The binder covers a mostly helical surface of the target, with oily patches set among positively and negatively charged side chains, so greasy packing and charge pairing both matter. The target is the anaerobic benzoate catabolism transcriptional regulator from Clostridia, and the binder is an antibody Fv made of VH and VL. Nobody has measured binding here: structures and outcomes alike come from a structure prediction model.

Target: MEYFEILGIIVCEMRKEKKMSRKTLAMETGYSSTQIGRLERGKIKNPAYKMIAEIENVLDINMRSEIENFANKSDDKIAGIYKN

Starting design: VH: EVQLQESGPSLVKPSQTLSLTCSVTGDSVTSQSWSWIRKFPGNKLEYMGYISKSGETYYHPSLKSRISITRDTSKNQYYLQLNSVTTEDTATYYCASYDLDVWGAGTTVTVSS VL: DIVLTQSPATLSVTPGDSVSLSCRASQSVGAFLHWYQQKSHESPRLLIKYASILESGIPSRFSGSGSGTDFTLSINSVETEDFGMYFCQQDFDYPWTFGGGTKLEIK

Modelled complex:
């Protein structure tokens, strides 16, 4: 599973946990609902830093920490992308 | 470990209210979101809704006028209430964690005269 | 609603056979497709999350693949405890939906 797919899973799950629609997340981040949907489906292979930072701010999450937590729950094979 | 157990009546008459309890052990009912799912005769599964950590609810649109999901933190339980039942509500009812990872054993409810 | 169509409805096999079960979504769900097993008189058991991630405690003979609309659950060398119902489930869009199931039965 590629890191941009993991990113999409995290955005969708954290948004759902806050009962936030894609439309609301789009409005609050300044992106379209279509772009949020594509991000969540893993269709944006190189998401811009600005996009991720806006989503982090709106969802009140640390993306790096969420990716590390996801990798620890799933399998060590995913963690190689973000290992530092 | 988290364990879930459904309880409630096995027979309910049409037009009555179906009320089910899910008892949560190994975790607080406020520590995560909790789901209700049902399985109809013929193996069709339907996601009914959830109650969130904060106590907010989501309901399947087809059930929204009849369903209520609530909780009691002192008993560590959450509940399903389904009003105005018909024979089409005959199913096995499950409680589950929000991510549908941990499931109760299920309780079969028959709606019949 | 996102419709999940599972095929075949019934799959009859001999223990030791390898099988593939299909789930097709009516619109893209990305990786938000999960697989469950339900044996007779038991509750559903999560096997695969996010299309391809094996749940802890699930035997490695189970694997999942696919993304978007076409998903496959594979069982390498079916064992006698594997017979039962298999369901796919999506949680990308509300309402969350299940497929109609595939019955895996002994030939």
């Amino acid at each position: 599973m590629e890191y941009f797919e993991i990113l999409g899973i995290i955005v969708c799950e954290m948004r759902k946990e806050k009962k936030m629609s894609r439309k609301t997340l789009a409005m609050e981040t300044g992106y379209s609902s279509t772009q949020i949907g594509r991000l969540e489906r893993g269709k944006i292979k190189n998401p811009a830093y600005k996009m991720i930072a806006e989503i982090e701010n709106v969802l009140d999450i640390n993306m790096r920490s969420e990716i590390e937590n996801f990798a620890n729950k799933s399998d060590d094979k995913i963690a190689g992308i973000y290992k530092n | 470990e988290v364990q879930l157990q459904e309880s409630g009546p096995s027979l309910v008459k049409p037009s009555q209210t179906l009320s089910l309890t899910c008892s949560v052990t190994g975790d607080s009912v406020t520590s995560q979101s909790w789901s209700w799912i049902r399985k109809f005769p013929g193996n069709k599964l339907e996601y009914m809704g959830y109650i969130s950590k904060s106590g907010e609810t989501y309901y399947h649109p087809s059930l929204k006028s009849r369903i209520s999901i609530t909780r009691d933190t002192s008993k560590n339980q959450y509940y399903l209430q389904l009003n105005s039942v018909t024979t089409e509500d005959t199913a096995t009812y499950y409680c589950a964690s929000y991510d549908l990872d941990v499931w109760g054993a299920g309780t079969t409810v028959t709606v019949s005269s | 609603d996102i419709v999940l169509t599972q095929s075949p409805a019934t799959l009859s096999v001999t223990p030791g056979d390898s099988v593939s079960l299909s789930c097709r979504a009516s619109q893209s769900v990305g990786a938000f497709l999960h697989w469950y097993q339900q044996k007779s008189h038991e509750s559903p058991r999560l096997l695969i999350k996010y299309a391809s991630i094996l749940e802890s405690g699930i035997p490695s003979r189970f694997s999942g693949s696919g993304s978007g609309t076409d998903f496959t659950l594979s069982i390498n060398s079916v064992e006698t405890e594997d017979f039962g119902m298999y369901f796919c489930q999506q949680d990308f869009d509300y309402p969350w939906t299940f497929g109609g199931g595939t019955k895996l039965e002994i030939k």

Residues are numbered sequentially along each chain. In the starting model, VL does most of the work. Its Phe32, Tyr50 and Ile53 cover target Met1, Ile9 and Phe70, while its Asp91, Phe92, Asp93 and Trp96 meet target Lys16, Arg22, Glu40 and Arg41. VH adds a salt bridge from Lys53 to target Glu17 and a backbone hydrogen bond from Thr57 to target Lys19.

Each mutant below is compared with the template, meaning the best design so far. An edit joins the template only if its mutant is predicted to bind better.

## Mutant 1: VL D91S

With the VL D91S mutant, is the binder predicted to become less sticky toward the target?

Result: Yes, less sticky by prediction, so the template keeps Asp91. Asp91 forms a salt bridge with target Lys16, though it also sits near the like-charged target Glu13. Ser91 keeps only the backbone hydrogen bond to Lys16. Probably the lost charge pair costs more than the eased repulsion gains.

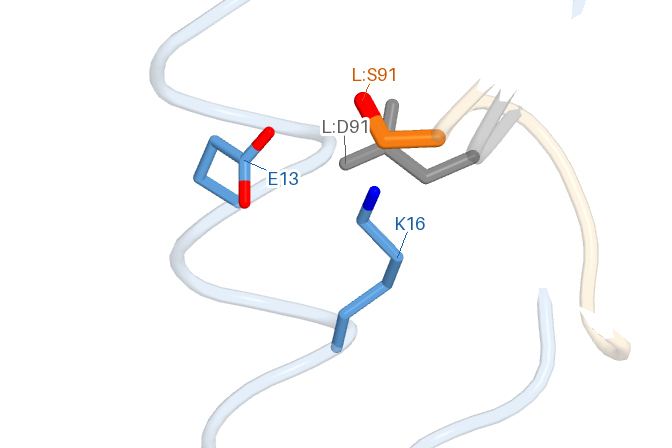
VL D91S with target Glu13 and Lys16; the old side chain is gray, the new one orange and the target blue. Each close-up shows one of several predicted models, with close polar atoms joined by dashes; the text goes by what most predictions agree on, which may be fewer bonds.

## Mutant 2: VL F92D

Is binding predicted to rise after VL F92D?

Result: No, it is predicted to fall a long way, and Phe92 stays. In the template, Phe92 packs on target Arg22, Glu40 and Arg41, and its backbone hydrogen-bonds to Arg22. The model finds no trustworthy placement for Asp92, so its contacts cannot be read. A likely factor is the loss of a large aromatic surface.

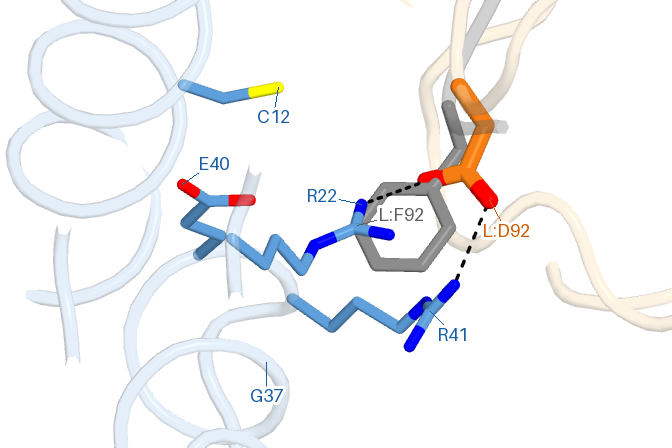
VL F92D, drawn with target Cys12, Arg22, Gly37, Glu40 and Arg41.

## Mutant 3: VH E56Q with VL F32H, D91S and W96Y

Is the mutant carrying VH E56Q and VL F32H, D91S and W96Y predicted to bind the target less or more avidly than the template?

Result: More avidly, by prediction, and all four edits enter the template. VH Gln56 now packs on target Lys19, which Glu56 hardly met. VL His32 still packs on Ile9 and Cys12, gives up Glu13, and its side chain hydrogen-bonds to the backbone of Glu40. VL Tyr96 adds a hydrogen bond to Lys16 while still packing there. VL Ser91 again loses the salt bridge to Lys16, a change that scores as a loss when made alone in the starting design. Its partners may compensate, but their shares cannot be separated.

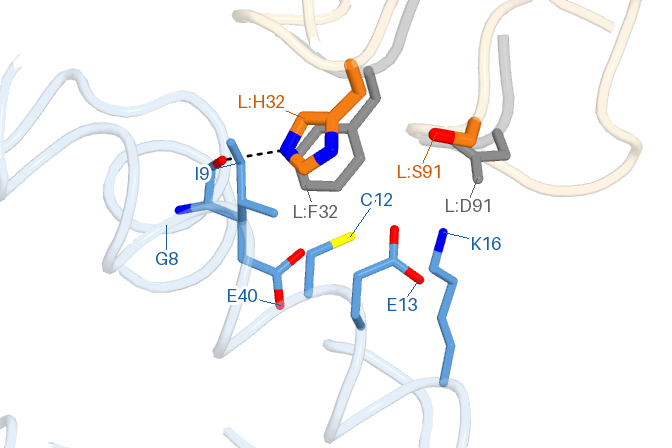
VL F32H and D91S, shown with target Gly8, Ile9, Cys12, Glu13, Lys16 and Glu40.

## Mutant 4: VL D93P

Does VL D93P make this a better binder, as far as the model can tell?

Result: No, a worse one is predicted, and Asp93 stays. Asp93 forms a salt bridge with target Arg22; Pro93 has no lasting contact. Nearby, the backbone hydrogen bond of VL Phe92 moves from Arg22 to Lys16, and VL Ile53 loses its packing on Ile78. The simplest inference is that uncharged proline cannot replace the charge pair.

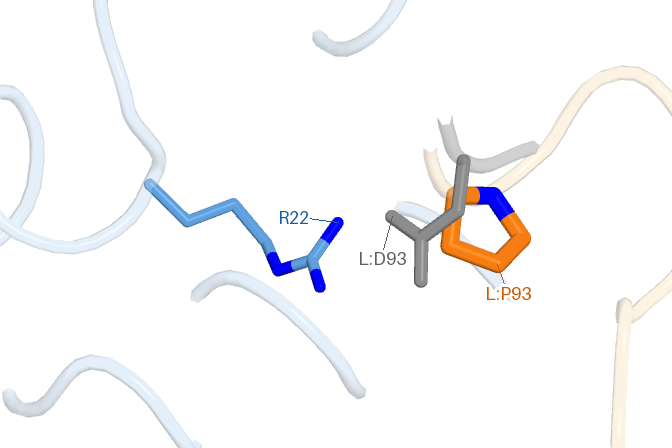
VL D93P beside target Arg22.

## Mutant 5: VL A31L

Would VL A31L be considered an affinity-maturing change?

Result: Yes, it is predicted to mature affinity, and Leu31 joins the template. Ala31 only grazes target Met1, whereas Leu31 packs on Glu5. The gain probably comes from the larger side chain burying more surface at this edge.

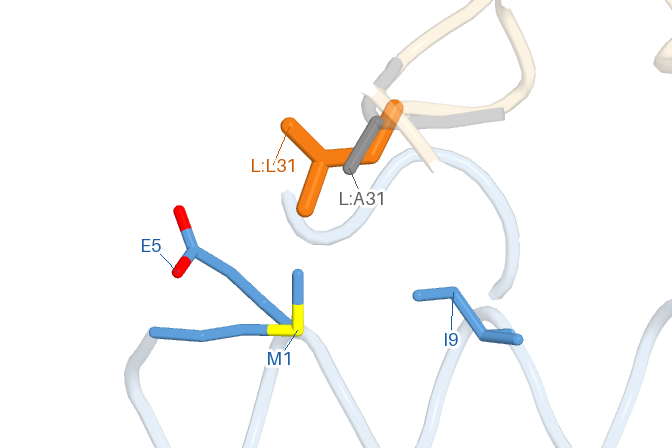
VL A31L with target Met1, Glu5 and Ile9.

## Mutant 6: VL V29I, L31A, F92Y and Y96F

With VL V29I, L31A, F92Y and Y96F together, is the binder predicted to become less sticky?

Result: Yes, less sticky, and none of the four is kept. Ala31 loses the packing on target Glu5. Tyr92 gains a hydrogen bond to Arg41 but no longer packs on Glu40. Phe96 packs on Lys16 without the hydrogen bond Tyr96 makes. Residue 29 hardly touches the target either way. The loss cannot be pinned on one edit.

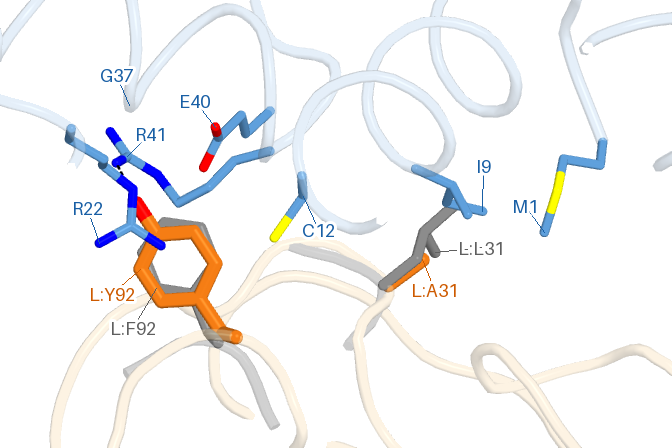
VL F92Y and L31A near target Met1, Ile9, Cys12, Arg22, Gly37, Glu40 and Arg41.

## Mutant 7: VH K53I and Q56E with VL H32F and S91D

Is binding predicted to rise after VH K53I and Q56E are combined with VL H32F and S91D?

Result: No, a large fall is predicted, and the template is unchanged. The binder settles in a different pose. VH Ile53 gives up the salt bridge to target Glu17 and packs on Lys19, Met20 and Ser21 instead. VL Phe32 loses the hydrogen bond to the backbone of Glu40, and VL Asp91 loses the backbone hydrogen bond to Lys16. With the whole pose altered, no single edit can be blamed.

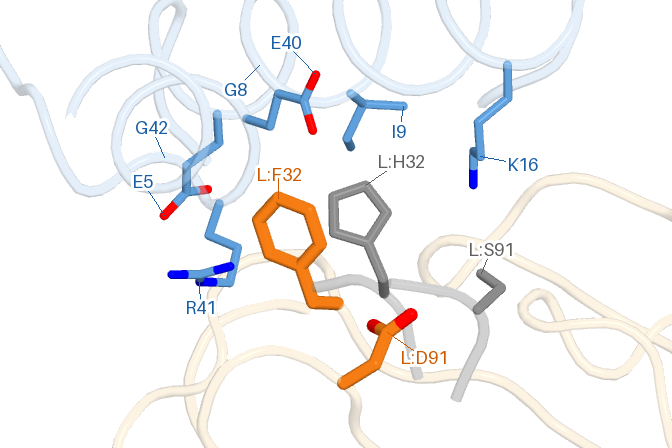
VL H32F and S91D, with target Glu5, Gly8, Ile9, Lys16, Glu40, Arg41 and Gly42.

## Mutant 8: VL G30L

Is the VL G30L mutant predicted to bind less or more avidly than the template?

Result: Far less avidly, by prediction, so Gly30 stays. Gly30 only brushes target Arg41; Leu30 packs on it, but the pose shifts. VL His32 and VH Ser33 gain hydrogen bonds to Glu13 and Glu17, while VL Tyr50 loses its bond to Glu13 and VL His32 its bond to the backbone of Glu40. Leucine's bulk probably disturbs a fit that suits glycine.

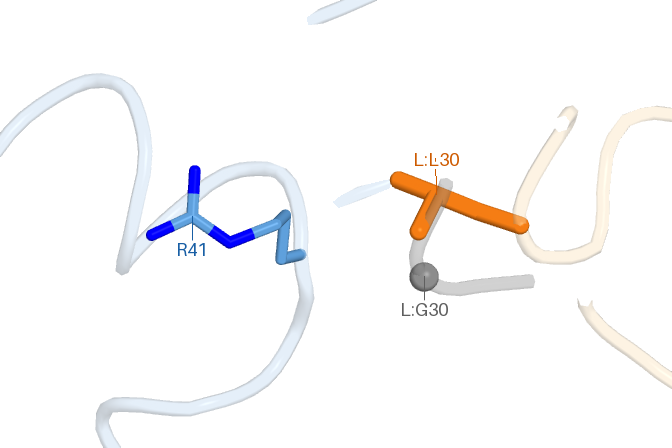
VL G30L beside target Arg41.

## Mutant 9: VL Y50W

Does VL Y50W make a better binder in the model's view?

Result: Yes, it is predicted to, and Trp50 joins the template. Both residues pack on target Ile9, Glu13 and Phe70. Trp50 loses Tyr50's hydrogen bond to Glu13, but VH Tyr98 now makes one there. The larger aromatic ring probably suits this greasy patch.

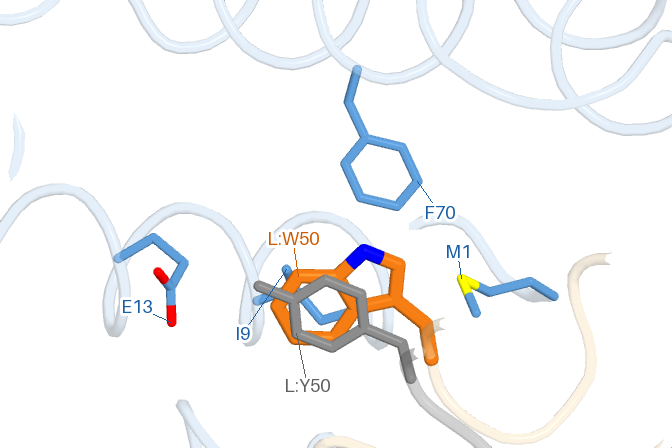
VL Y50W with target Met1, Ile9, Glu13 and Phe70.

## Mutant 10: VL F92Q

Would VL F92Q count as affinity-maturing?

Result: No, it is predicted to erode affinity severely, and Phe92 stays. Gln92 only skims the target residues that Phe92 packs on, and the backbone hydrogen bond to Arg22 goes. Packing by VL Leu31 on Met1 and VL Ile53 on Ser74 is lost too. Gln's polar, non-aromatic side chain seems a poor substitute.

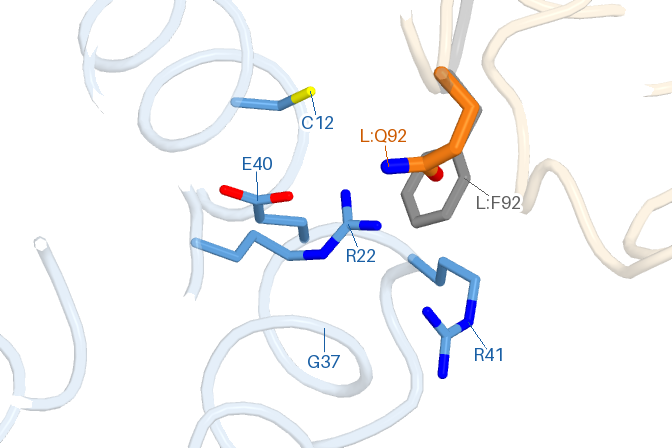
VL F92Q among target Cys12, Arg22, Gly37, Glu40 and Arg41.

## Mutant 11: VL Y96F

With VL Y96F alone, is the binder predicted to become less sticky toward the target?

Result: Yes, less sticky, and Tyr96 stays. The two side chains differ only by a hydroxyl group. Phe96 packs on target Lys16 but lacks Tyr96's hydrogen bond to it, which probably explains the loss.

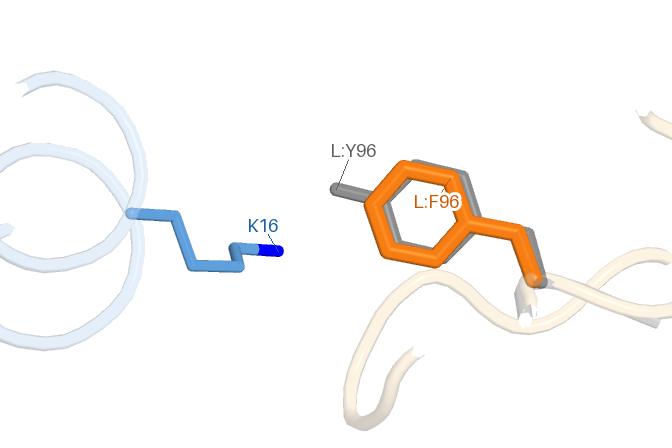
VL Y96F beside target Lys16.

## Mutant 12: VH Y50F with VL G30R, I53M and D93M

Is binding predicted to rise with VH Y50F and VL G30R, I53M and D93M together?

Result: No, it is predicted to fall sharply, and no edit is kept. In the template, VL Ile53 packs on target Met1, Phe70, Ser74 and Ile78, and VL Asp93 pairs with Arg22. VH Tyr50 and VL Gly30 make only marginal contact. The mutant has no reliable modelled placement, so the contacts cannot say which edit does the harm.

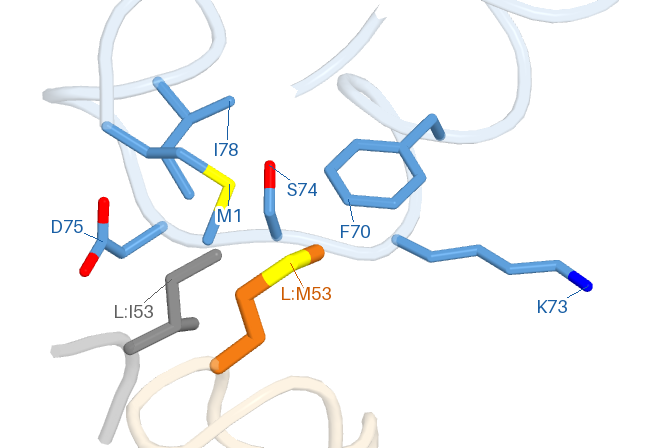
VL I53M near target Met1, Phe70, Lys73, Ser74, Asp75 and Ile78.

## Mutant 13: VL F92E

Is the VL F92E mutant predicted to bind less or more avidly than the template?

Result: Much less avidly, by prediction, and Phe92 stays. Glu92 gains salt bridges with target Arg22 and Arg41, yet it sits near like-charged Glu40 and packs only on Arg41. VH Tyr98 also loses its hydrogen bond to Glu13. New charge pairs apparently do not repay the lost aromatic packing.

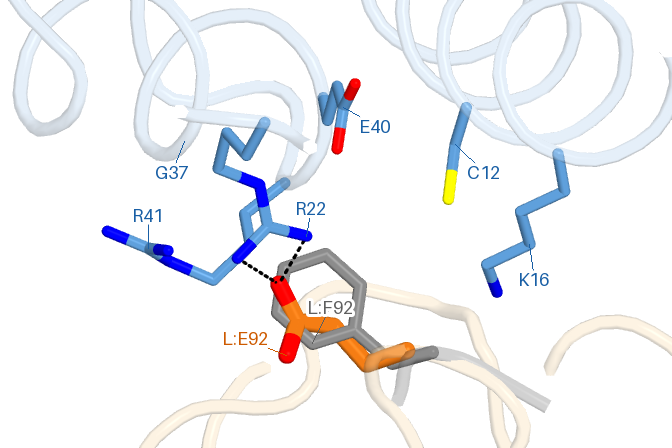
VL F92E with target Cys12, Lys16, Arg22, Gly37, Glu40 and Arg41.

## Mutant 14: VL S28D, S91N, F92R and Y94R

Do VL S28D, S91N, F92R and Y94R make a better binder, according to the model?

Result: No, a far worse one, and the template stands. Asp28 gains salt bridges with target Arg41 and Lys43, and Arg92 one with Glu40. But Arg92 also crowds like-charged Arg15, Arg22 and Arg41, and Tyr96 loses its hydrogen bond to Lys16. Asn91 keeps the backbone bond to Lys16. Repulsion around Arg92 is a plausible contributor, though the edits are not separated.

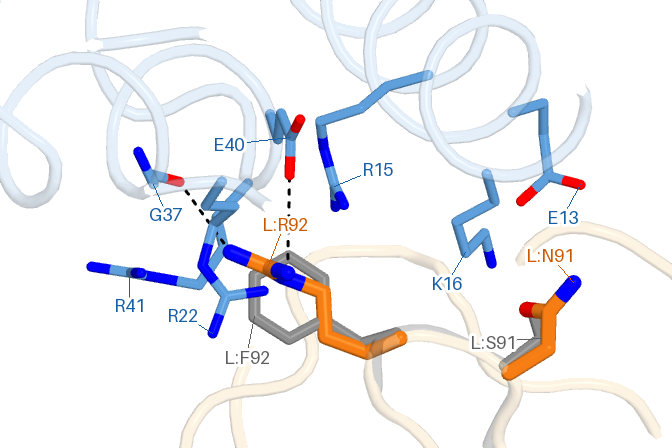
VL F92R and S91N, with target Glu13, Arg15, Lys16, Arg22, Gly37, Glu40 and Arg41.

## Mutant 15: VL H32I, K49E, Y94Q and Y96E

Would VL H32I, K49E, Y94Q and Y96E together be considered affinity-maturing?

Result: No, they are predicted to erode affinity badly, and none is kept. Ile32 and Glu49 lose side-chain hydrogen bonds to the backbones of target Glu40 and Lys73, and Gln94 barely meets Lys16. Glu49 and Glu96 do form salt bridges, with Lys77 and Lys16. Those gains evidently fall short, but which loss weighs most is unknown.

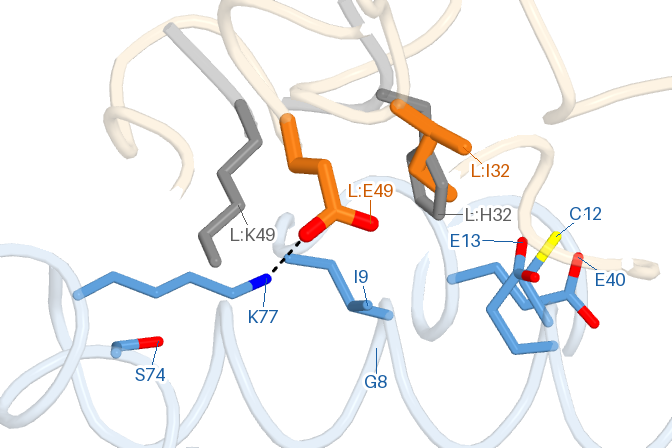
VL H32I and K49E near target Gly8, Ile9, Cys12, Glu13, Glu40, Ser74 and Lys77.

## Mutant 16: VL S28W, G30Y, H32W and F92S

With VL S28W, G30Y, H32W and F92S, is the binder predicted to become less sticky?

Result: Yes, far less sticky, and the template is unchanged. The edits remove His32's hydrogen bond and Phe92's packing, and place bulk at residues 28 and 30, which barely touch target Arg41. No dependable pose emerges, so the contacts leave the cause open.

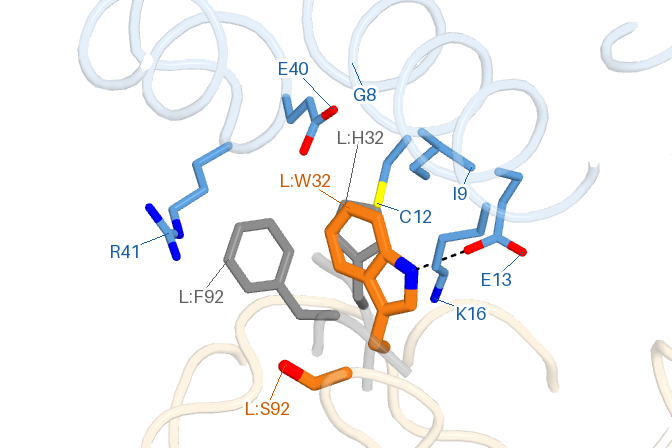
VL H32W and F92S with target Gly8, Ile9, Cys12, Glu13, Lys16, Glu40 and Arg41.

## The best design

The overall best is the template after mutant 9, with VH E56Q and VL A31L, F32H, Y50W, D91S and W96Y. It is predicted to bind far better than the starting design.

Final design: VH: EVQLQESGPSLVKPSQTLSLTCSVTGDSVTSQSWSWIRKFPGNKLEYMGYISKSGQTYYHPSLKSRISITRDTSKNQYYLQLNSVTTEDTATYYCASYDLDVWGAGTTVTVSS VL: DIVLTQSPATLSVTPGDSVSLSCRASQSVGLHLHWYQQKSHESPRLLIKWASILESGIPSRFSGSGSGTDFTLSINSVETEDFGMYFCQQSFDYPYTFGGGTKLEIK

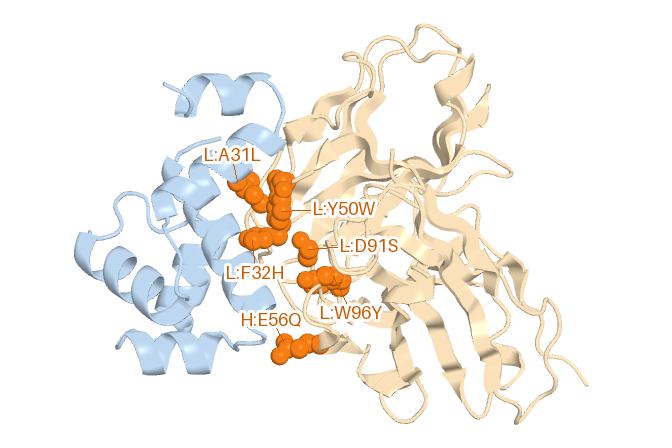
The whole final complex, with the target pale blue, the binder pale orange and the side chains that differ from the start as orange spheres.

## What this target wants from a binder

The predictions favor a VL-led interface. Position 92 is the clearest case: keep Phe against target Arg22, Glu40 and Arg41. Asp, Gln and Glu each fail badly alone, even when Glu forms salt bridges. Arg and Ser fail in combinations, and Tyr is tried only in company.

At VL 96, Tyr is favored for both packing on and hydrogen bonding to target Lys16. At VL 93, an acid that pairs with Arg22 is worth keeping. Toward Met1, Ile9 and Phe70, the predictions favor large side chains: Leu at VL 31 and Trp at VL 50, with Ile53 alongside.

Keep VL 30 as Gly, since Leu alone is strongly unfavorable. VL His32, VL Ser91 and VH Gln56 arrive together, so their separate merits stay uncertain; Ser91 even counts against the starting design when alone. Above all, avoid trading well-packed aromatic surface for new charge, because a new salt bridge does not guarantee a better predicted binder.